The target was the FAD assembly factor SdhE from Alphaproteobacteria, or possibly one domain of it: MQDTPIDIRRRKLNFRAWRRGFREMDLLMGSFADEHLEAYEAKELDEFESLLGVPDWEVYAWLIGQTPVPDNHRGPVLDQLIAFRYAAQGG

The starting design was a minibinder of 68 residues: HLSKEEVEDILYKKAPELYNLKKNEDEDTAASILKEIDKEDIKDFADDVGIDDPKFKEFILRIWERLQ

In silico complex, binder last:
Amino acid sequence: MQDTPIDIRRRKLNFRAWRRGFREMDLLMGSFADEHLEAYEAKELDEFESLLGVPDWEVYAWLIGQTPVPDNHRGPVLDQLIAFRYAAQGG
Amino acid sequence: HLSKEEVEDILYKKAPELYNLKKNEDEDTAASILKEIDKEDIKDFADDVGIDDPKFKEFILRIWERLQ
Repeated sequence: MQDTPIDIRRRKLNFRAWRRGFREMDLLMGSFADEHLEAYEAKELDEFESLLGVPDWEVYAWLIGQTPVPDNHRGPVLDQLIAFRYAAQGG
Repeated sequence: HLSKEEVEDILYKKAPELYNLKKNEDEDTAASILKEIDKEDIKDFADDVGIDDPKFKEFILRIWERLQ
């Protein structure tokens, strides 16, 4: 039985999250995707896909607080990613 | 005939296995998986995965060439 279009999109984005080419971001983005993408609808998937399109060092700089998050990337998915990173690092 | 969505569904279900076959350099098994897929769709898949992983793209393209 064929998966729905949104399930196909979730699977593609989950695969992409694990293949960043930057080990810390592979683990962070991939693990985040494993836990969260099944619950995301199109709007959250749009935001997540946008984050995958940003250079990994730039996203990482946001996550560690070195640079401020640009307004066009602010949103609930990035907020969840920040919280996920914090929890994964034990505080 | 499979739609583009149906092909994408199949390919991304197989993608983790294909990635492991790349790591093991198992082109025979990868070709067996991909032989049922239209060659244009295999090439499109290679381009998609190449956005994030050029070496995975190279592996898929080697299989694509082999299936020609």

The site lay mainly along a helical stretch near the target's N terminus. There the target offered nonpolar surface at Pro5, Ile8 and Phe15, positive charge at Arg11, Lys12, Arg16, Arg19 and Arg20, and negative charge at Asp3. The binder faced it with its first, third and fourth helices. All structures and effects here came from comparing computer predictions, and none was measured. Each design was made by swapping residues in the best one so far, called the working design.

## Design 1: Y12E+A15W+F56W

With Y12E+A15W+F56W, predicted affinity fell sharply. Binder Tyr12 had rested against target Arg11, Lys12 and Phe15, and binder Ala15 and Phe56 had also met that ring. The variant could not be placed reliably. Losing an aromatic side chain or crowding the site with two tryptophans could have been responsible, but the swaps were not separated.

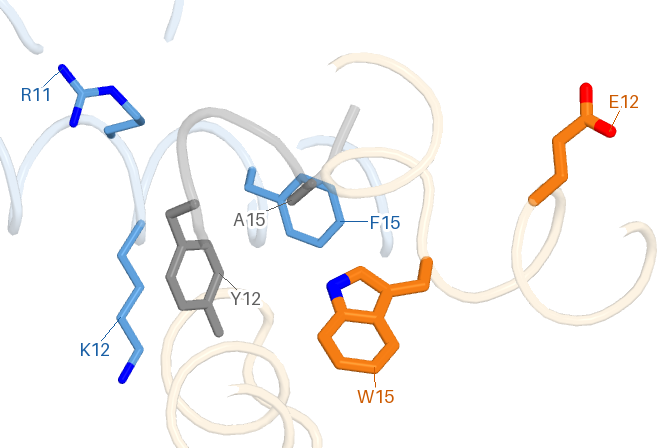
Y12E and A15W laid onto the earlier pose near target Arg11, Lys12 and Phe15, with old side chains gray, new ones orange and target residues blue. Here and below, any dashes link polar atoms that lie close in one sampled model; the discussion ignores those that don't recur across predictions.

## Design 2: D9S+Y12W+I51K

D9S+Y12W+I51K came out ahead in the prediction and became the working design. Binder Ser9 gave up a salt bridge to target Arg11, but hydrogen-bonded to target Asp3 without the aspartate's like charge. Binder Trp12 kept the tyrosine's partners while offering a broader ring, and binder Tyr19 gained contact with target Phe15. Binder Lys51 sat close to the like-charged target Lys12. Less repulsion at position 9 and fuller packing at 12 were both plausible causes.

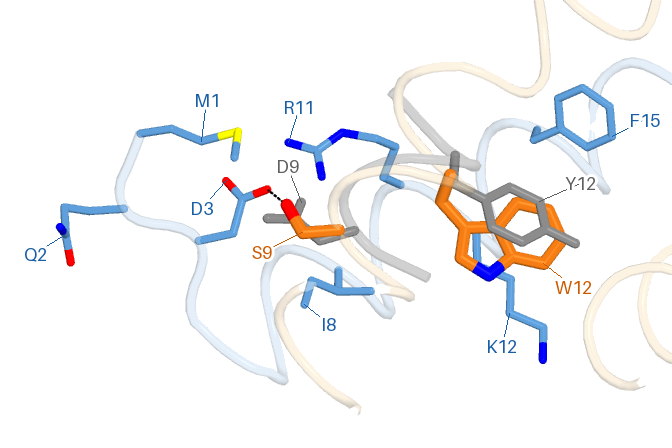
D9S and Y12W beside target Asp3, Ile8, Arg11, Lys12 and Phe15.

## Design 3: Y19D

Y19D was predicted to weaken binding. Binder Tyr19 had lain against target Phe15 and Arg19, whereas the aspartate made only a salt bridge with that arginine. The new charge pair apparently did not repay the loss of the ring's packing surface.

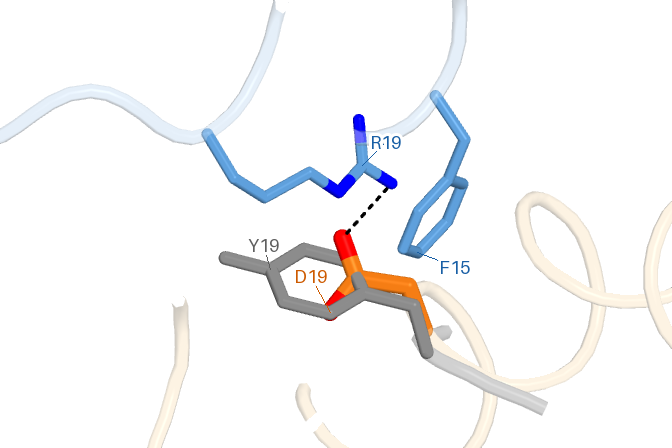
Y19D with target Phe15 and Arg19.

## Design 4: A15G+D48E+D52E

Computed binding went down with A15G+D48E+D52E. The longer acids kept their salt bridges, binder Glu48 to target Lys12 and binder Glu52 to target Arg16 and Arg20. However, binder Gly15 hardly reached target Phe15, and binder Tyr19 lost contact with it. Thinner packing or glycine's tendency to loosen a helix may have mattered, though the acids could not be excluded.

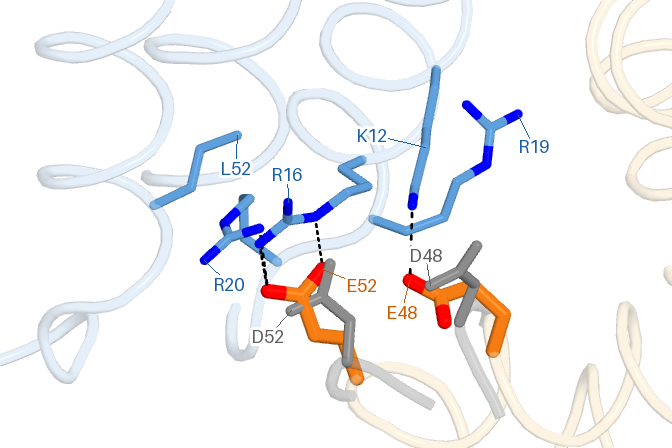
D48E and D52E among target Lys12, Arg16, Arg19 and Arg20.

## Design 5: W12D

W12D scored far below the working design. Binder Trp12 had covered target Arg11, Lys12 and Phe15, and with aspartate no dependable arrangement emerged. An acid might seem suited to basic neighbors, but arginine and lysine also have long hydrocarbon stems, and this patch probably needed a broad side chain lying across them.

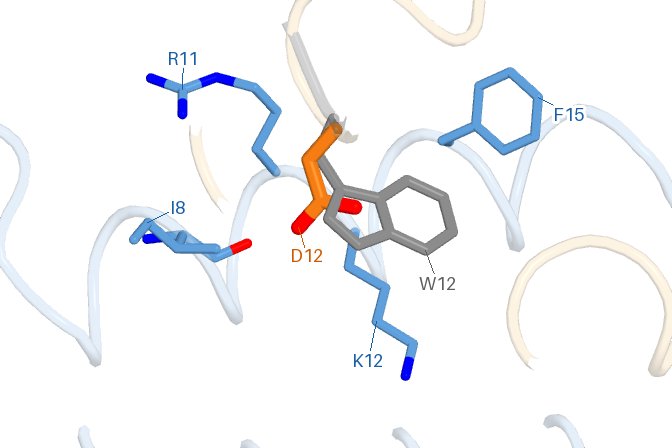
W12D laid onto the earlier pose, with target Ile8, Arg11, Lys12 and Phe15.

## Design 6: D52A

Predicted affinity fell with D52A. Binder Asp52 had formed salt bridges with target Arg16 and Arg20, while alanine merely touched the former. Contacts shifted elsewhere too, including a new salt bridge from binder Glu8 to target Lys12. The net loss suggested that the charge at position 52 was useful.

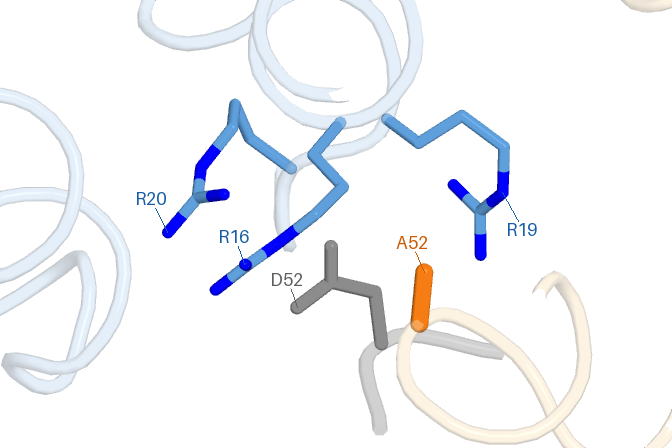
D52A near target Arg16, Arg19 and Arg20.

## Design 7: P16I+D52N+F56L

P16I+D52N+F56L came out far behind in the prediction. Binder Pro16 and Phe56 had both touched target Phe15, and binder Asp52 had paired with target arginines. The new complex was too uncertain to read, so the loss could not be divided between altered packing and the missing charge.

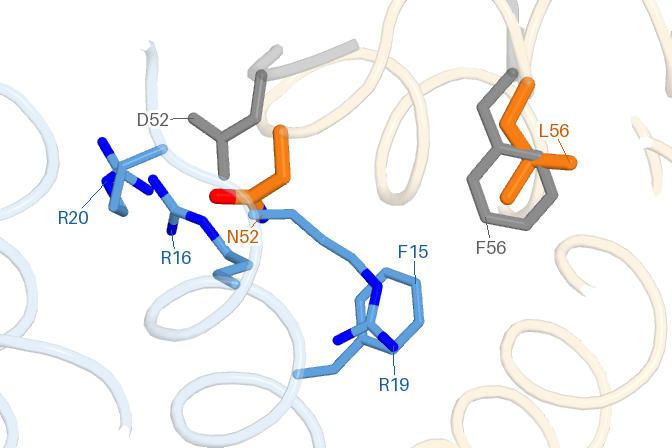
D52N and F56L laid onto the earlier pose, with target Phe15, Arg16, Arg19 and Arg20.

## Design 8: W12Y+E25S+D52N

W12Y+E25S+D52N scored below the working design, and its placement was uncertain. Binder Glu25, in a loop, had made no lasting contact with the target. The smaller ring at position 12 and the neutral amide at 52 were therefore likelier causes, although neither was tested alone.

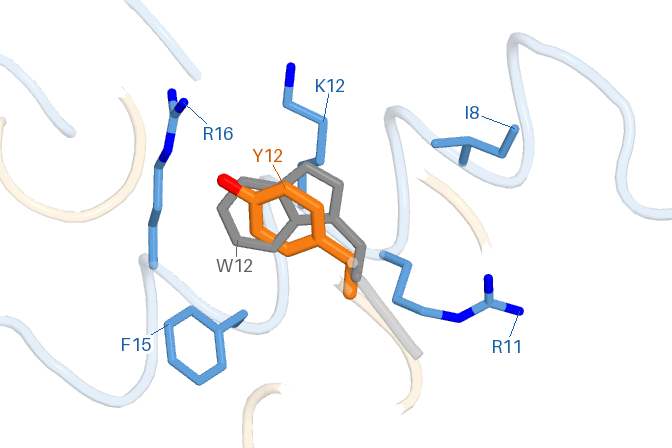
W12Y beside target Arg11, Lys12 and Phe15.

## Design 9: S9D+W12Y+I60F

With S9D+W12Y+I60F, computed binding went down. Two swaps restored starting residues, while the third replaced binder Ile60, in the fourth helix, which had no regular target partner. No trustworthy contacts could be read. The result fitted a benefit from binder Ser9 or Trp12, but the added phenylalanine might also have disturbed the fold.

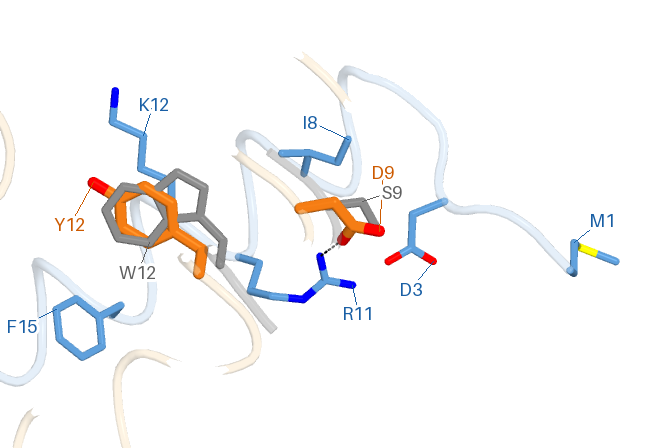
S9D and W12Y with target Asp3, Ile8, Arg11, Lys12 and Phe15.

## Design 10: A15M

A15M left predicted affinity about the same and was not kept. Like alanine, binder Met15 leaned on target Phe15. Binder Val49 gained contact with that ring while binder Pro16 lost it, among other exchanges. There seemed to be room for a longer, flexible side chain, but no net reward.

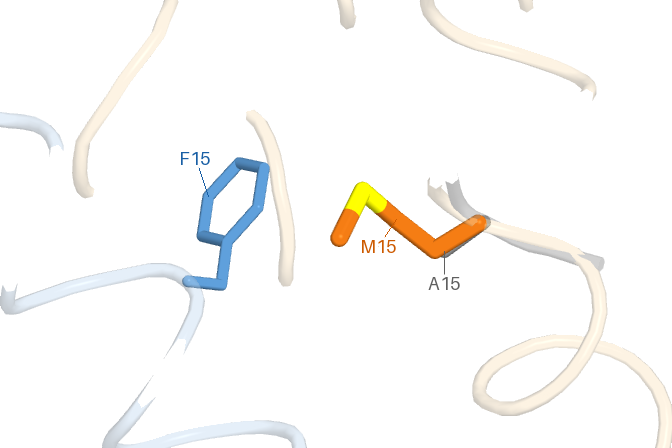
A15M at target Phe15, with the old binder laid onto the new pose.

## Design 11: W12K

W12K was predicted to weaken binding greatly. Without the binder's tryptophan over target Arg11, Lys12 and Phe15, the prediction settled on no clear arrangement. Charge repulsion may have contributed, but aspartate had also fared badly here, so loss of the ring was the simpler shared explanation.

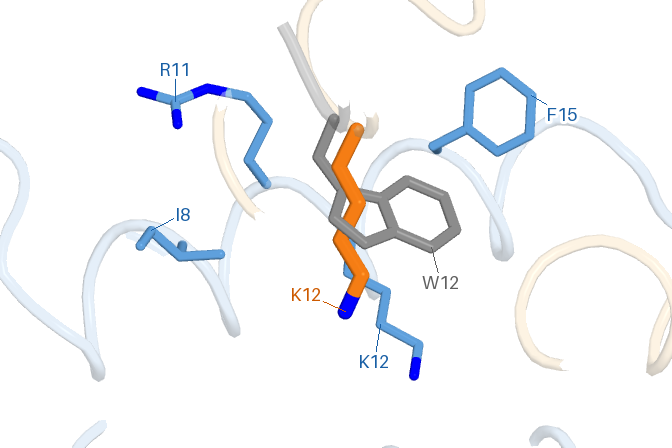
W12K laid onto the earlier pose, with target Ile8, Arg11, Lys12 and Phe15.

## Design 12: K13H

K13H scored about level with the working design and was set aside. Binder Lys13 had formed a salt bridge with target Asp3 while lying against the like-charged target Arg11. Histidine only grazed target Met1 and Arg11. An attraction and a repulsion were removed together and may have cancelled.

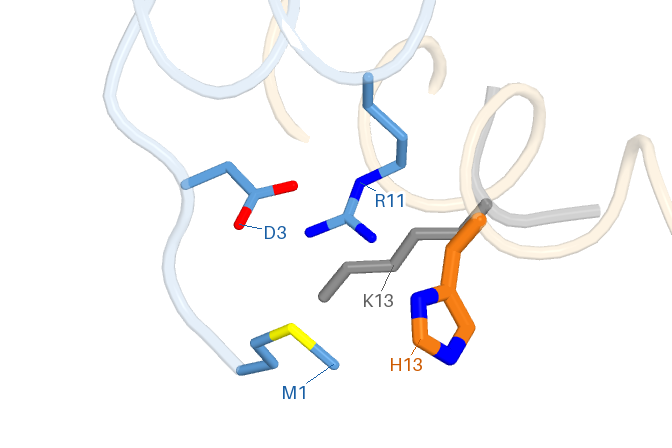
K13H near target Met1, Asp3 and Arg11.

## Design 13: K13D

Computed binding was essentially unchanged by K13D, so the lysine stayed. Binder Asp13 lost the link to target Asp3 and scarcely reached target Arg11, forming no salt bridge. The reversed charge probably sat on too short a side chain to help.

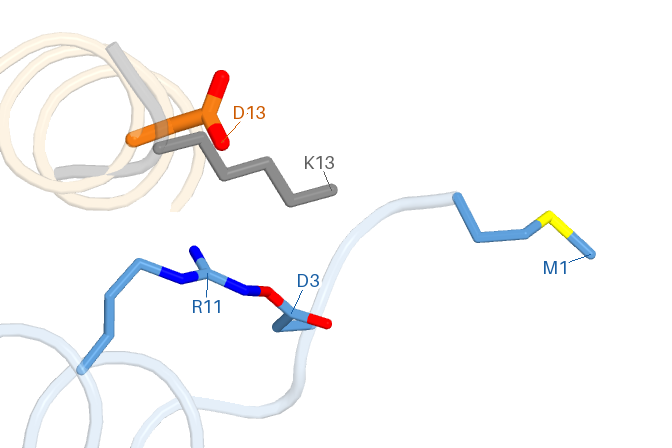
K13D near target Met1, Asp3 and Arg11.

## Design 14: E5L

Predicted affinity rose with E5L, which joined the working design. Binder Glu5, early in the first helix, had only brushed target Pro5 and Ile8. Leucine settled against both, and binder Glu8 also gained contact with that isoleucine. A branched hydrocarbon likely suited this patch because it could bury nonpolar surface without pulling a charge out of water.

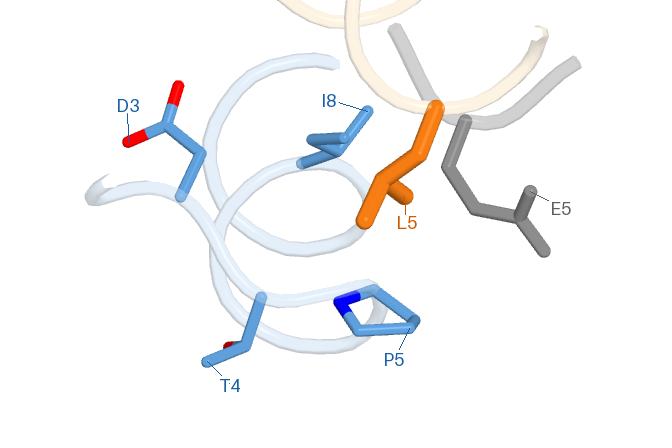
E5L beside target Pro5 and Ile8.

## Design 15: P16N

P16N came out behind in the prediction. Binder Pro16 had sat against target Phe15, whereas asparagine hydrogen-bonded to target Arg19 instead. Proline is usually unwelcome in a helix, but here its nonpolar contact, or the backbone shape it imposed, seemed worth more than the new bond.

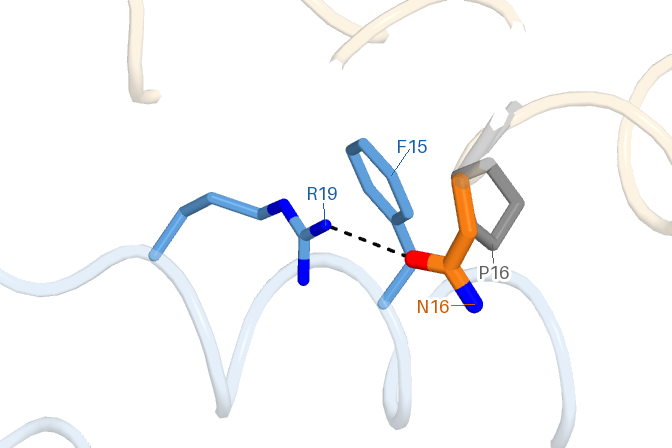
P16N with target Phe15 and Arg19.

## Design 16: K13N

K13N scored below the working design. Binder Asn13 stayed against target Arg11 and hydrogen-bonded to it, but lost the salt bridge to target Asp3. Histidine and aspartate had lost that bridge at no evident cost, albeit before E5L, so the contacts did not explain this result.

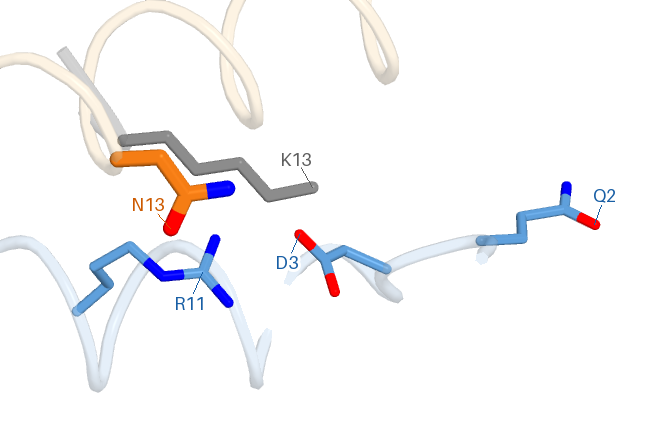
K13N near target Gln2, Asp3 and Arg11.

## Design 17: L5K

Computed binding went down steeply with L5K. Binder Lys5 still touched target Pro5 but lost the leucine's contact with target Ile8. Leucine had now outscored both an acid and a base, which pointed to a preference for nonpolar bulk.

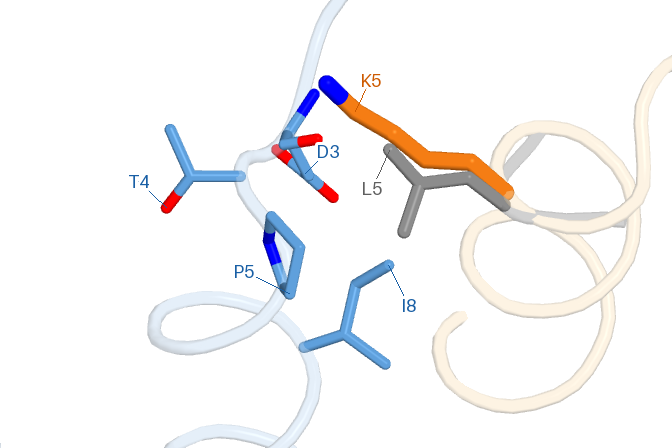
L5K beside target Pro5 and Ile8.

## Design 18: D53Y

D53Y was predicted to strengthen binding and was carried forward. Binder Asp53, in a loop, had lacked a steady partner. Tyrosine lay against target Phe15, Arg16 and Arg19 and hydrogen-bonded to the backbone of the last, while binder Glu8 gained a salt bridge to target Lys12. These gains apparently outweighed the contacts that binder Trp12, Lys13 and Asp52 lost with target Arg11, Asp3 and Arg20, respectively.

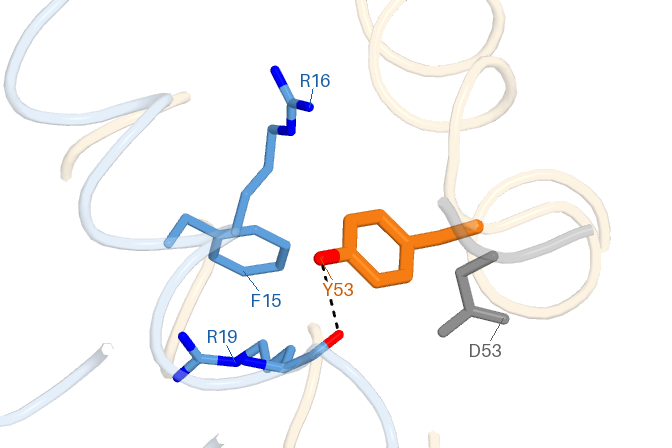
D53Y with target Phe15, Arg16 and Arg19.

## Design 19: E8Y+Y19V+D52W

E8Y+Y19V+D52W scored far below the working design. It removed binder Glu8 and Asp52, the charge partners of target Lys12 and Arg16, along with binder Tyr19, which had met target Phe15 and Arg19. The variant had no reliable placement. Earlier single swaps at 19 and 52 had each been costly, but their shares here were unknown.

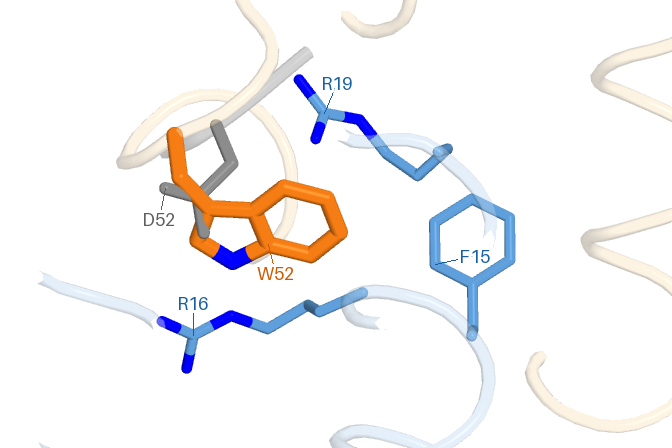
D52W near target Phe15, Arg16 and Arg19.

## What the predictions favored

The best design combined E5L+D9S+Y12W+I51K+D53Y, had a confidently predicted interface and scored far above the start: HLSKLEVESILWKKAPELYNLKKNEDEDTAASILKEIDKEDIKDFADDVGKDYPKFKEFILRIWERLQ

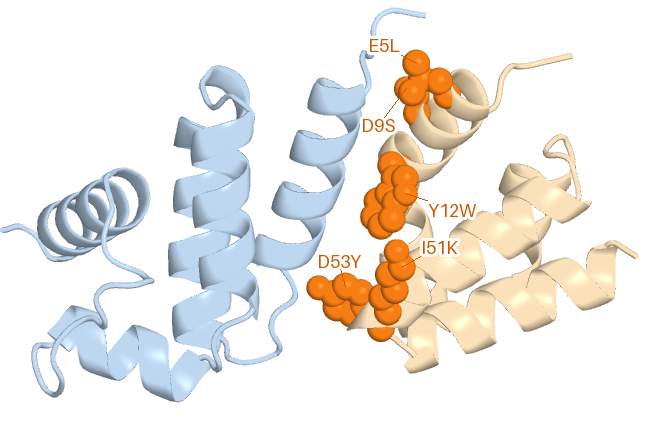
The final complex, with the target pale blue, the binder pale orange and side chains that differ from the start as orange spheres.

The predictions favored a binder that surrounded target Phe15 and the neighboring basic side chains with aromatic and nonpolar surface. On the binder, this meant tryptophan at 12 and tyrosines at 19 and 53, supported by Pro16, Phe56 and alanine or methionine at 15. Binder Leu5 covered a second nonpolar patch at target Pro5 and Ile8.

Around that core, the predictions favored an acid at binder position 52, facing target Arg16. Binder Glu8 and Asp48 paired with target Lys12, and binder Ser9 with target Asp3, although none of these was tested alone. The swaps to avoid were those that put a charge at binder position 5 or 12, removed the acid at 52, or traded contact with target Phe15 for a polar bond at binder position 16 or 19.